Fitting a nanobody to B9 domain-containing protein 1

The surface this nanobody covers has two parts: a face of beta strands, where greasy side chains mix with tyrosines and a few charges, and a largely hydrophobic helical stretch beside it. It belongs to B9 domain-containing protein 1 from Saprolegnia. None of these binders has been made or tested, and all structures and binding effects are computed.

The target sequence, which may be one domain of the protein: MAAPTVASSFHVMCTGQIQSITYDGVENLYCKYGLTYGSDWHLEHGVESGLSQIGYRAAARREIAFHFPLDMTFKTTNPFGWPRLVLSVYGMDMLGRDVIRGYGSVLLPTVAGTHTKRIPLFKPQSSSMLQGFIAWLTASPPEFFDAKFIAQSDGRELTRVTSQGFATVEVNVTLHGFQQHGYVFTA

The starting nanobody: QVQLQESGGGLVQAGGSLRLSCAASGGTFFLNNMAWFRQAPGKAREFAAGINLLRGTTDYEDSVKGRFTISRDNAKNTMYLQMNSLKPEDTAVYYCAAELEPLGPGLWRPEDMDYWGKGTQVTVSS

Predicted structure:
Amino acid sequence: MAAPTVASSFHVMCTGQIQSITYDGVENLYCKYGLTYGSDWHLEHGVESGLSQIGYRAAARREIAFHFPLDMTFKTTNPFGWPRLVLSVYGMDMLGRDVIRGYGSVLLPTVAGTHTKRIPLFKPQSSSMLQGFIAWLTASPPEFFDAKFIAQSDGRELTRVTSQGFATVEVNVTLHGFQQHGYVFTA
Amino acid sequence: QVQLQESGGGLVQAGGSLRLSCAASGGTFFLNNMAWFRQAPGKAREFAAGINLLRGTTDYEDSVKGRFTISRDNAKNTMYLQMNSLKPEDTAVYYCAAELEPLGPGLWRPEDMDYWGKGTQVTVSS
């Protein structure tokens, strides 16, 4: 009989919400979230994407509240390809047509506990830049999504985007894995 | 990169039914529209059916309305085309196509599609 492998898996549980979006000059917004993660990751619980209700700006407030729940659990044997939350933000114009307001992404926290993330939202200036922008957005280095870098790089492929606002997301991360069972996951 | 893979084509008698599938992989989160196009021998590729992925609204070319139904399974990232009451004139290569997030609903023009499948043959015998 083969013994269990030395390689073990661990689980990452993320619970929380898309709290709000701050976006000047609009009266309503809604958002869609998606998840990206490496090929060794499996989503055991939760939905790969979700679409929020339409949120309306209350008078005198600068943000539009959503409180849209996030609830997902991943399993992996390899921390490479850590899950990333991707947002598409939309509004409706006076004719009832959907309008793309911006995109953002953030790496899910790698440390257990409660985290609040501010995700800058960007919109490419033309549809011809969209594929390159999406590639950049989904592969951006963790923790250093720099809206100023994008604006200052005007004239390069990614300089054709504008910073429009930000989304606030609260997530609680729980990790279960190798240390609880005496297994070691080493590089 | 988004990849599209059709399946479900084949030979069927007039009046019969087929269901085409288009499995999507890669960066599908940013797709706004998906559609089926078809190309009969010696003819231009033409729109058959489309679906907006944000709202789920559908559109059909007039000659297939009431006979074809486009749908999507978000869990499987798969779009379907249920083709009923098939006629010999429906014989064509059927292509799955997808459009990245443009503003507004699609116009269902071939030149607006960002990704294409390889196509699957549907042959309807009389």

Residues are numbered sequentially along each chain, not by an antibody scheme. At the start, the binder's CDR1 loop lays Phe29 on the target's strands and Phe30 between strands and helix. In CDR2, Leu54 sits against the target's Tyr30, Leu51, Tyr90 and Asp98, and Arg55 forms a salt bridge with that aspartate. CDR3 reaches the target's Ile100, Leu130 and Gln131. Each step makes one or more replacements in the best design so far and is judged against it.

Is the target predicted to be bound less tightly after P102L? No, more tightly. In CDR3, the binder's Pro102 only grazes the target's Ile100, whereas leucine settles against Pro124, Ser126, Ser127 and Leu130. The binder's Phe30 also trades the target's Thr138 for Leu130 and Phe133. The longer hydrophobic side chain probably covers surface that proline cannot reach. Leu102 is carried forward.

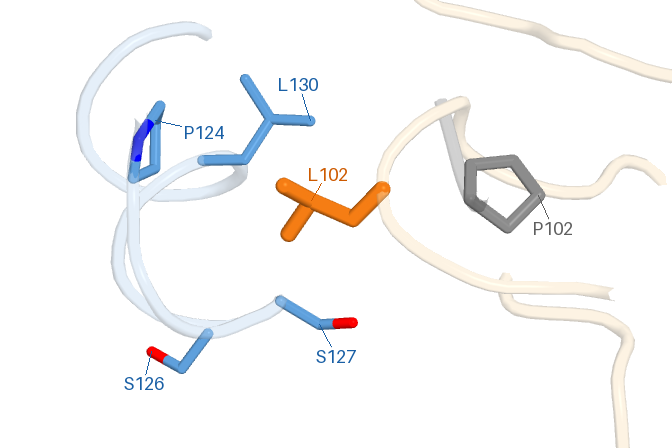
P102L beside the target's Pro124, Ser126, Ser127 and Leu130, with the old side chain gray, the new one orange and target residues blue. These views use one predicted model apiece and draw its polar contacts as dashes; only those that persist from model to model count as bonds in the text.

Does F30R + L54K + L102V tend to improve or spoil predicted binding? It spoils it badly, and no reliable binding pose emerges. The binder's Phe30 had been nestled among the target's Val86, Tyr103, Leu130, Phe133, Ile134 and Leu137, an unpromising place for a charge. Lysine brings another charge to position 54, and valine shortens the side chain at 102. Any of the three could contribute.

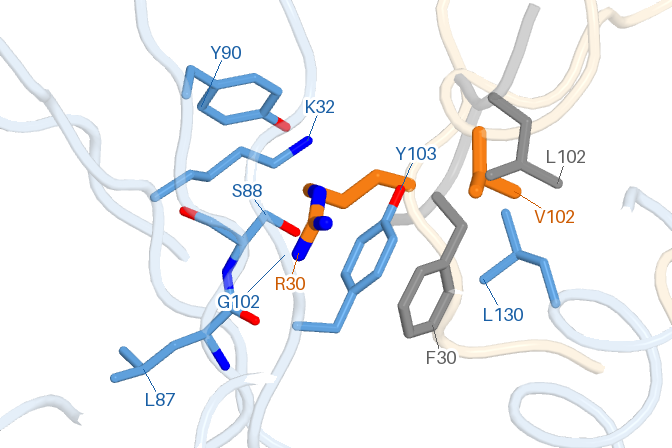
F30R and L102V laid onto the earlier design's pose, near the target's Lys32, Tyr90, Tyr103 and Leu130.

If we swap in G26T + F29D + R55L, does the modelled binder hold on any differently? Yes, it holds far worse, again without a trustworthy pose. The binder's Gly26 only brushes the helix, so the other two replacements are likelier culprits. Aspartate puts a small, charged group where Phe29 covers the target's Lys32, Tyr33, Gly34, Val86, Leu87 and Ser88, and leucine cannot form Arg55's salt bridge.

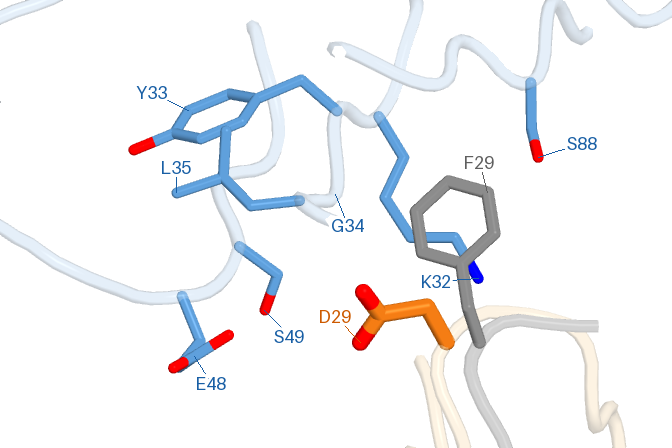
F29D laid onto the earlier design's pose, near the target's Lys32, Tyr33, Gly34 and Ser88.

Is G26V + G27A + F29L expected to bind less or more avidly? Less avidly. In CDR1, Val26 gains contact with the target's Thr138, while Ala27 finds no lasting partner. Leu29 keeps the backbone hydrogen bond to the target's Lys32 but falls short of Leu87 and Ser88. A salt bridge from the binder's Glu101 to Lys32 also disappears. Reduced coverage may matter, as may the flexibility lost with two glycines.

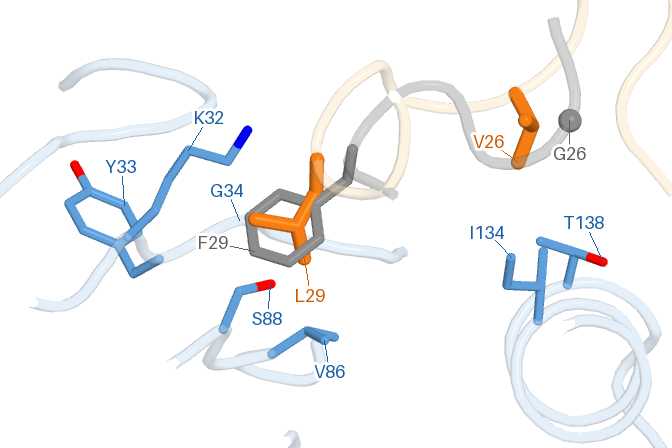
F29L and G26V with the target's Lys32, Gly34, Val86, Ser88, Ile134 and Thr138.

Does F29I hold the target more tightly in the prediction? Seemingly not; its grip loosens, and its pose is too uncertain to read contacts from. Isoleucine is hydrophobic too, so this lone replacement suggests that greasiness is not enough. Phenylalanine's broad, flat ring probably suits the strand surface around the target's Gly34, which has no side chain to get in the way.

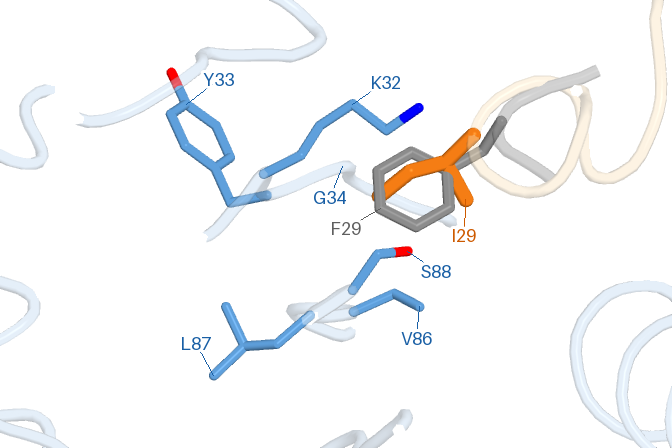
F29I with the target's Lys32, Tyr33, Gly34, Val86, Leu87 and Ser88.

For predicted binding, is E101A + L103P + D114T an improvement or a regression? An improvement. The binder's Glu101 gives up its salt bridge to the target's Lys32 and its hydrogen bond to Tyr90, leaving alanine with a backbone hydrogen bond to the target's Tyr103. The binder's Leu103 has no consistent contact by now, but proline there rests on the target's Ile100, Lys123 and Pro124. Thr114, like the aspartate before it, just skims the helix. New packing and a stiffer CDR3 may outweigh the lost polar bonds, though the credit cannot be divided. All three replacements stay.

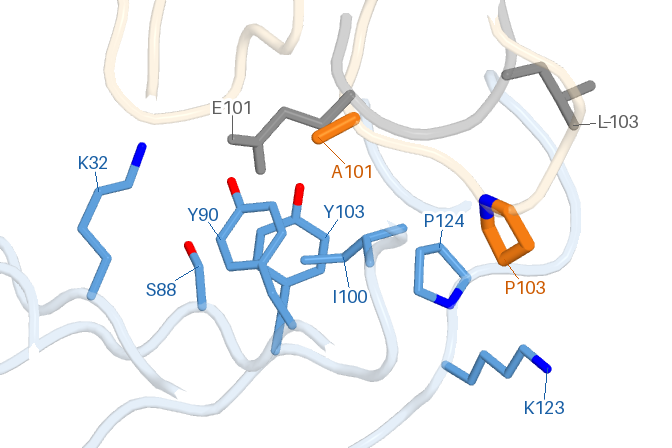
E101A and L103P with the target's Lys32, Tyr90, Ile100, Tyr103, Lys123 and Pro124.

Will the target be bound less tightly after F29Y + R55S + L102F? Yes, far less tightly, the prediction says. Tyr29 keeps the ring's contacts and adds hydrogen bonds, including to the target's Ser88. However, Ser55 loses the salt bridge to the target's Asp98, and Phe102 lies on Ile100 and Pro124, away from Ser126, Ser127 and Leu130. Those losses plausibly dominate, so this step says little about tyrosine itself.

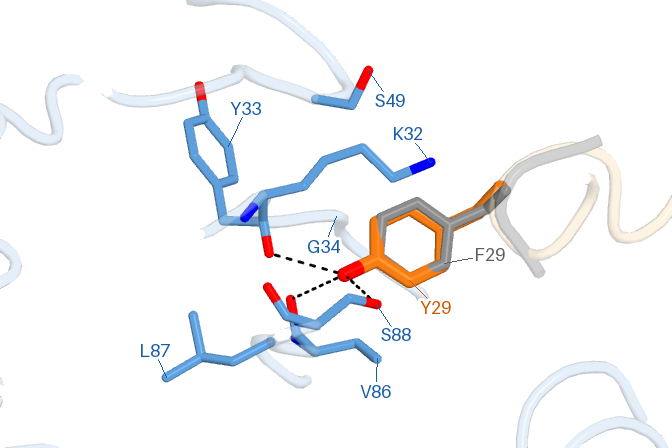
F29Y with the target's Lys32, Tyr33, Gly34, Val86 and Ser88.

Does F29T + L54W + R55Y help or harm computed binding? It harms it severely, leaving no dependable pose. Threonine is much smaller than the ring that lay on the target's strands, tryptophan may crowd leucine's place by the target's Tyr30 and Tyr90, and tyrosine offers Asp98 no positive charge. With three interface residues changed together, none can be singled out.

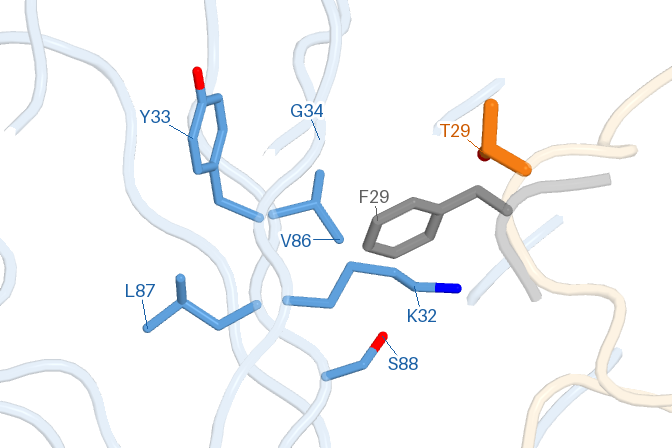
F29T laid onto the earlier design's pose, near the target's Lys32, Gly34, Val86 and Ser88.

If we swap in L102S + P103M + P105Y, does the predicted hold change? Yes, it weakens. Small, polar Ser102 abandons leucine's patch and only brushes the target's Ile100. Met103 keeps none of proline's packing, and Tyr105 is no more engaged with the target's Arg97 than proline was. The binder's Ala101 also loses its backbone hydrogen bond, suggesting that this part of CDR3 sits less snugly.

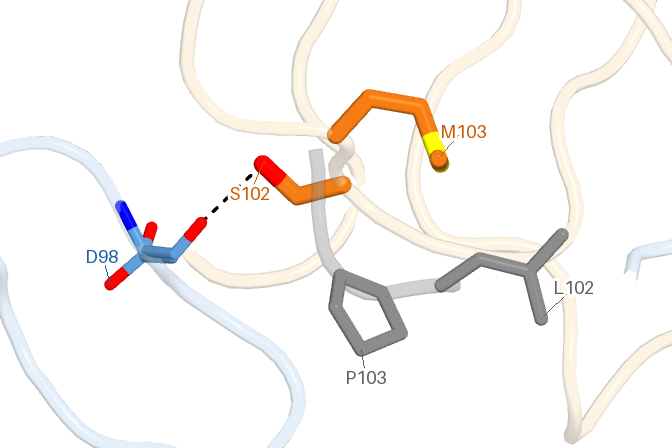
L102S and P103M near the target's Asp98, with the old binder laid onto the new pose.

Does G104T bind less or more avidly in the model? More avidly. Neither glycine nor threonine makes steady contact with the target here, but the neighbors adjust. The binder's Ala101 now meets the target's Ile100, Pro103 leaves it, and Pro105 comes to rest on the target's Arg97 and Val99. Threonine allows fewer backbone shapes than glycine and may steady the loop. Thr104 joins the best design so far.

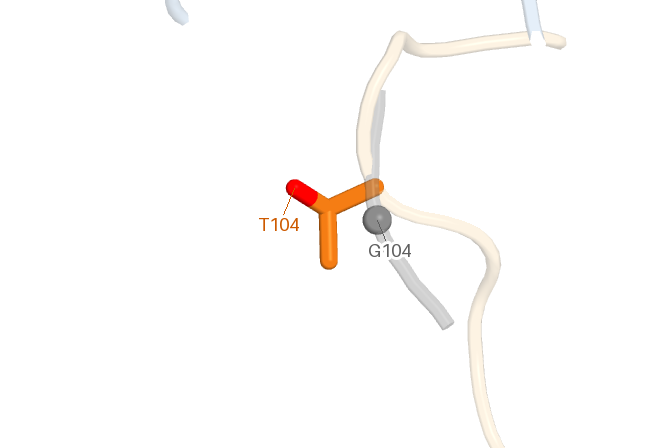
G104T, with no target residue close enough to be drawn.

Is T114V predicted to hold on more tightly? Seemingly not; its grip stays similar. The binder's Thr114 now leans on the target's Gln131, whereas the similarly shaped valine only skims Gln131 and Ser127. Elsewhere, the binder's Pro103 regains the target's Ile100 and Phe29 loses Leu87. Threonine's hydroxyl appears to matter little, and with nothing gained, Thr114 remains.

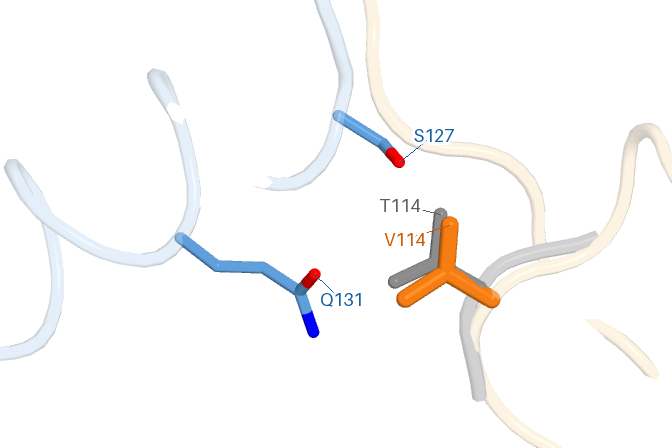
T114V with the target's Ser127 and Gln131.

Is F29L alone a predicted improvement or a regression? A regression. Of the strand surface that phenylalanine covers, leucine retains only the target's Gly34, and the backbone hydrogen bond to Lys32 is gone. The binder's Phe30 also slips off the target's Leu130. As with isoleucine, a branched side chain seems a poor substitute for the ring.

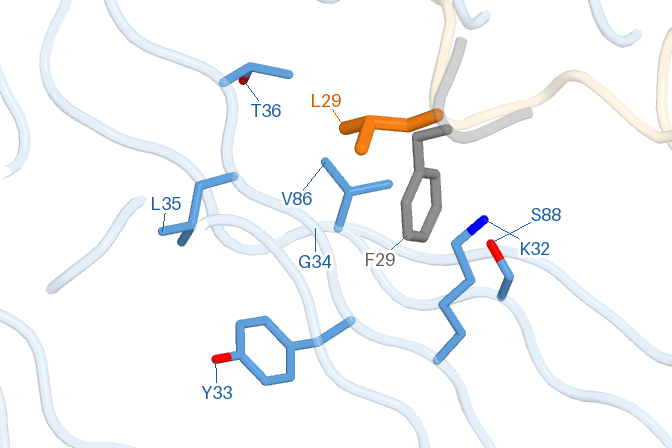
F29L with the target's Lys32, Tyr33, Gly34, Val86 and Ser88.

Should we expect looser binding after F29M + A101V + L102I? Yes, much looser. Met29 keeps the backbone hydrogen bond but rests only on the target's Gly34 and Val86. Val101 loses alanine's packing and its hydrogen bond to the target's Tyr103, while Ile102 leaves the helix for Tyr90 and Asp98. All three replacements are hydrophobic, which points to shape as the problem.

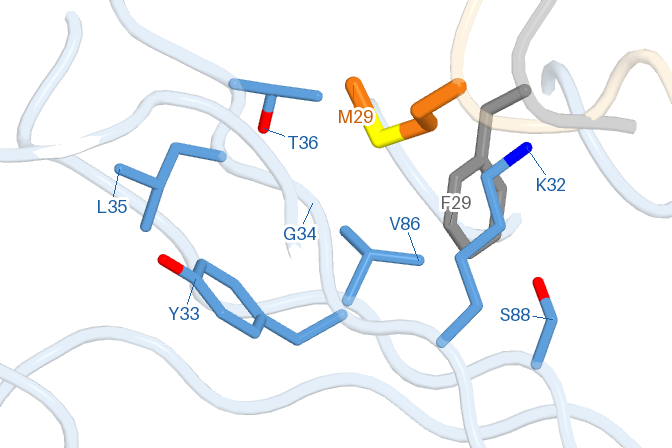
F29M with the target's Lys32, Tyr33, Gly34, Val86 and Ser88.

Does P103L + P105R + T114D tend to improve or spoil modelled binding? It tends to spoil it. Leu103 lets go of the target's Lys123 and Pro124. Arg105 loses Val99 and only grazes the target's Arg97, a like charge. Asp114 gains a hydrogen bond to the target's Ser127, but the binder's Leu102 loses Leu130. Removing two prolines probably costs both packing and loop rigidity.

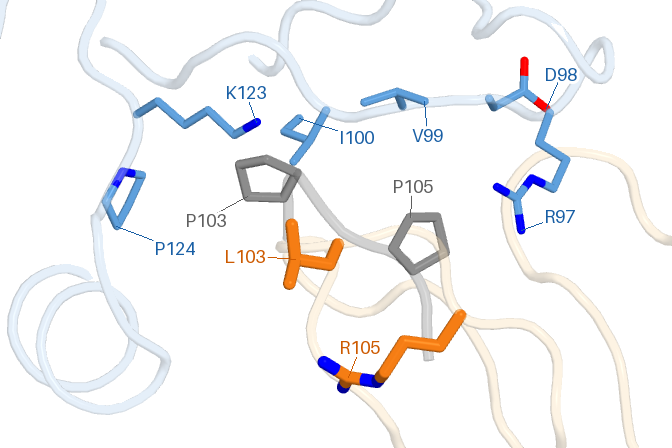
P103L and P105R with the target's Arg97, Val99, Ile100, Lys123 and Pro124.

If we swap in L54Y, does the binder hold on any differently? Yes, its predicted hold is far weaker. Tyrosine forms hydrogen bonds to the target's Lys32 and Tyr90 and packs against both, but gives up leucine's contacts with Tyr30, Leu51 and Asp98. The larger, more polar side chain apparently does not fit where leucine does, and the new bonds fail to compensate.

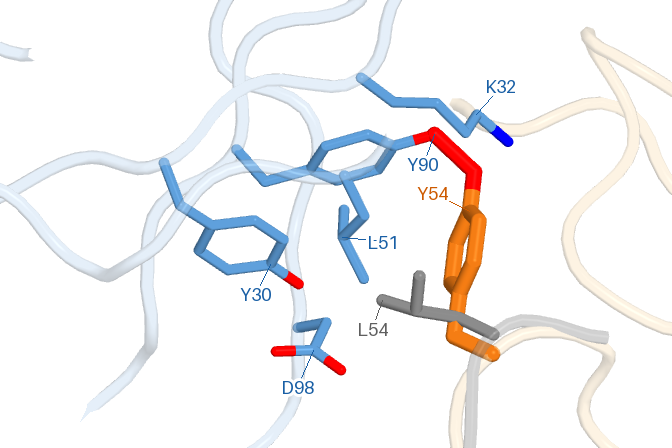
L54Y with the target's Tyr30, Lys32, Leu51, Tyr90 and Asp98.

Is A101E + P103L + T114D computed to bind less or more avidly? Much less avidly. These replacements restore three starting residues. Glu101 recovers its salt bridge to the target's Lys32 and its hydrogen bond to Tyr90, but Leu103 makes no lasting contact, Asp114 only brushes the helix, and the binder's Pro105 lifts off Arg97 and Val99. Once again, the prediction seems to favor a well-seated loop over those polar bonds.

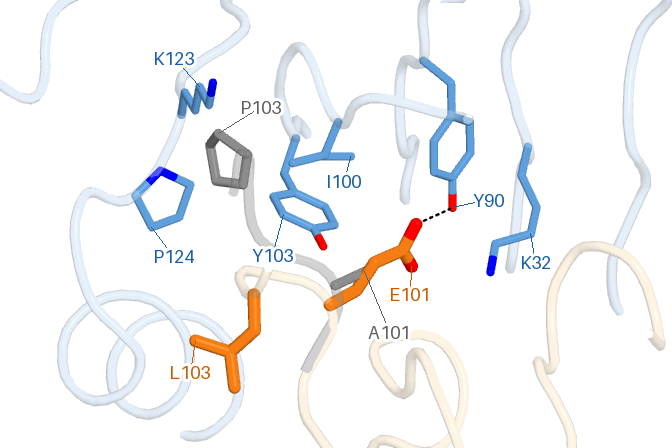
A101E and P103L with the target's Lys32, Tyr90, Ile100, Tyr103, Lys123 and Pro124.

Does F29T + F30L + L102N hold on more tightly? Seemingly not; its predicted grip loosens greatly, and the pose shifts. Thr29 moves toward the target's Leu35 and Glu48, Leu30 keeps only Val86 and Ile134, and Asn102 finds no stable partner. The binder's Leu31 and Asn32 gain hydrogen bonds, but these apparently cannot replace so much hydrophobic packing.

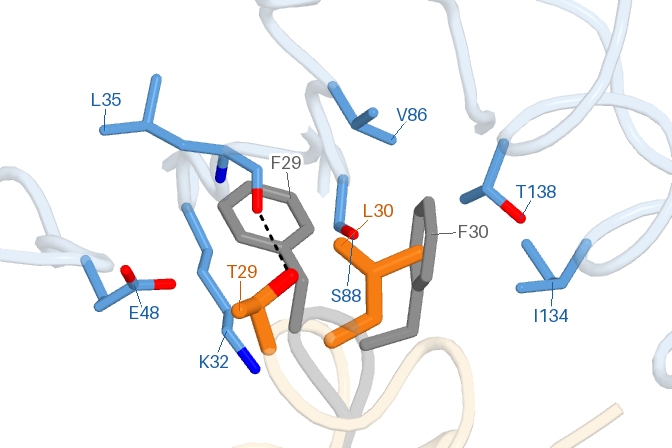
F30L and F29T near the target's Lys32, Leu35, Glu48, Val86 and Ile134, with the old binder laid onto the new pose.

The best design overall carries E101A + P102L + L103P + G104T + D114T, all in CDR3. It is predicted to bind far better than the starting nanobody, and its modelled interface is a confident one.

Its sequence: QVQLQESGGGLVQAGGSLRLSCAASGGTFFLNNMAWFRQAPGKAREFAAGINLLRGTTDYEDSVKGRFTISRDNAKNTMYLQMNSLKPEDTAVYYCAAELALPTPGLWRPEDMTYWGKGTQVTVSS

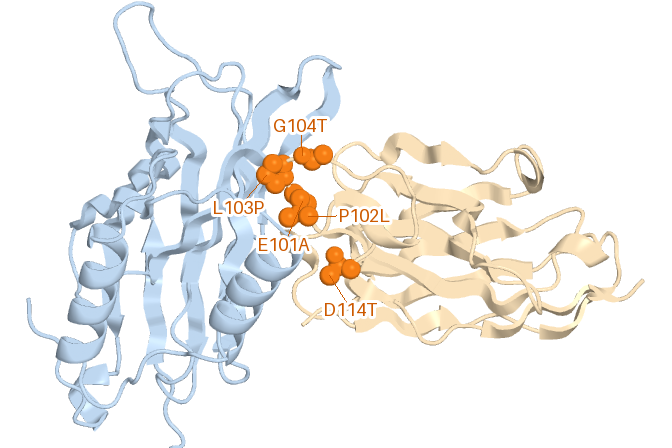
The whole final complex, with the target pale blue, the binder pale orange and the side chains that differ from the start as orange spheres.

So what does this target want from a binder? The predictions favor a flat aromatic ring at position 29, over the target's strands around Gly34, and leucines at 54, beside Tyr30 and Leu51, and at 102, against Pro124 and Leu130. Single replacements support each of these choices. They also favor keeping Phe30 in its hydrophobic cluster and Arg55 opposite the target's Asp98, though neither is changed on its own. In CDR3, the binder's Leu100 lies along the helix throughout, and the preferred loop has a small alanine at 101, prolines at 103 and 105, and threonine rather than glycine at 104. Position 114 accepts threonine or valine about equally.

The predictions argue against branched aliphatic side chains at 29 and tyrosine at 54 and, less directly, against putting charged or small polar residues on the hydrophobic patches. On this surface, an extra hydrogen bond or salt bridge is not expected to make up for lost packing.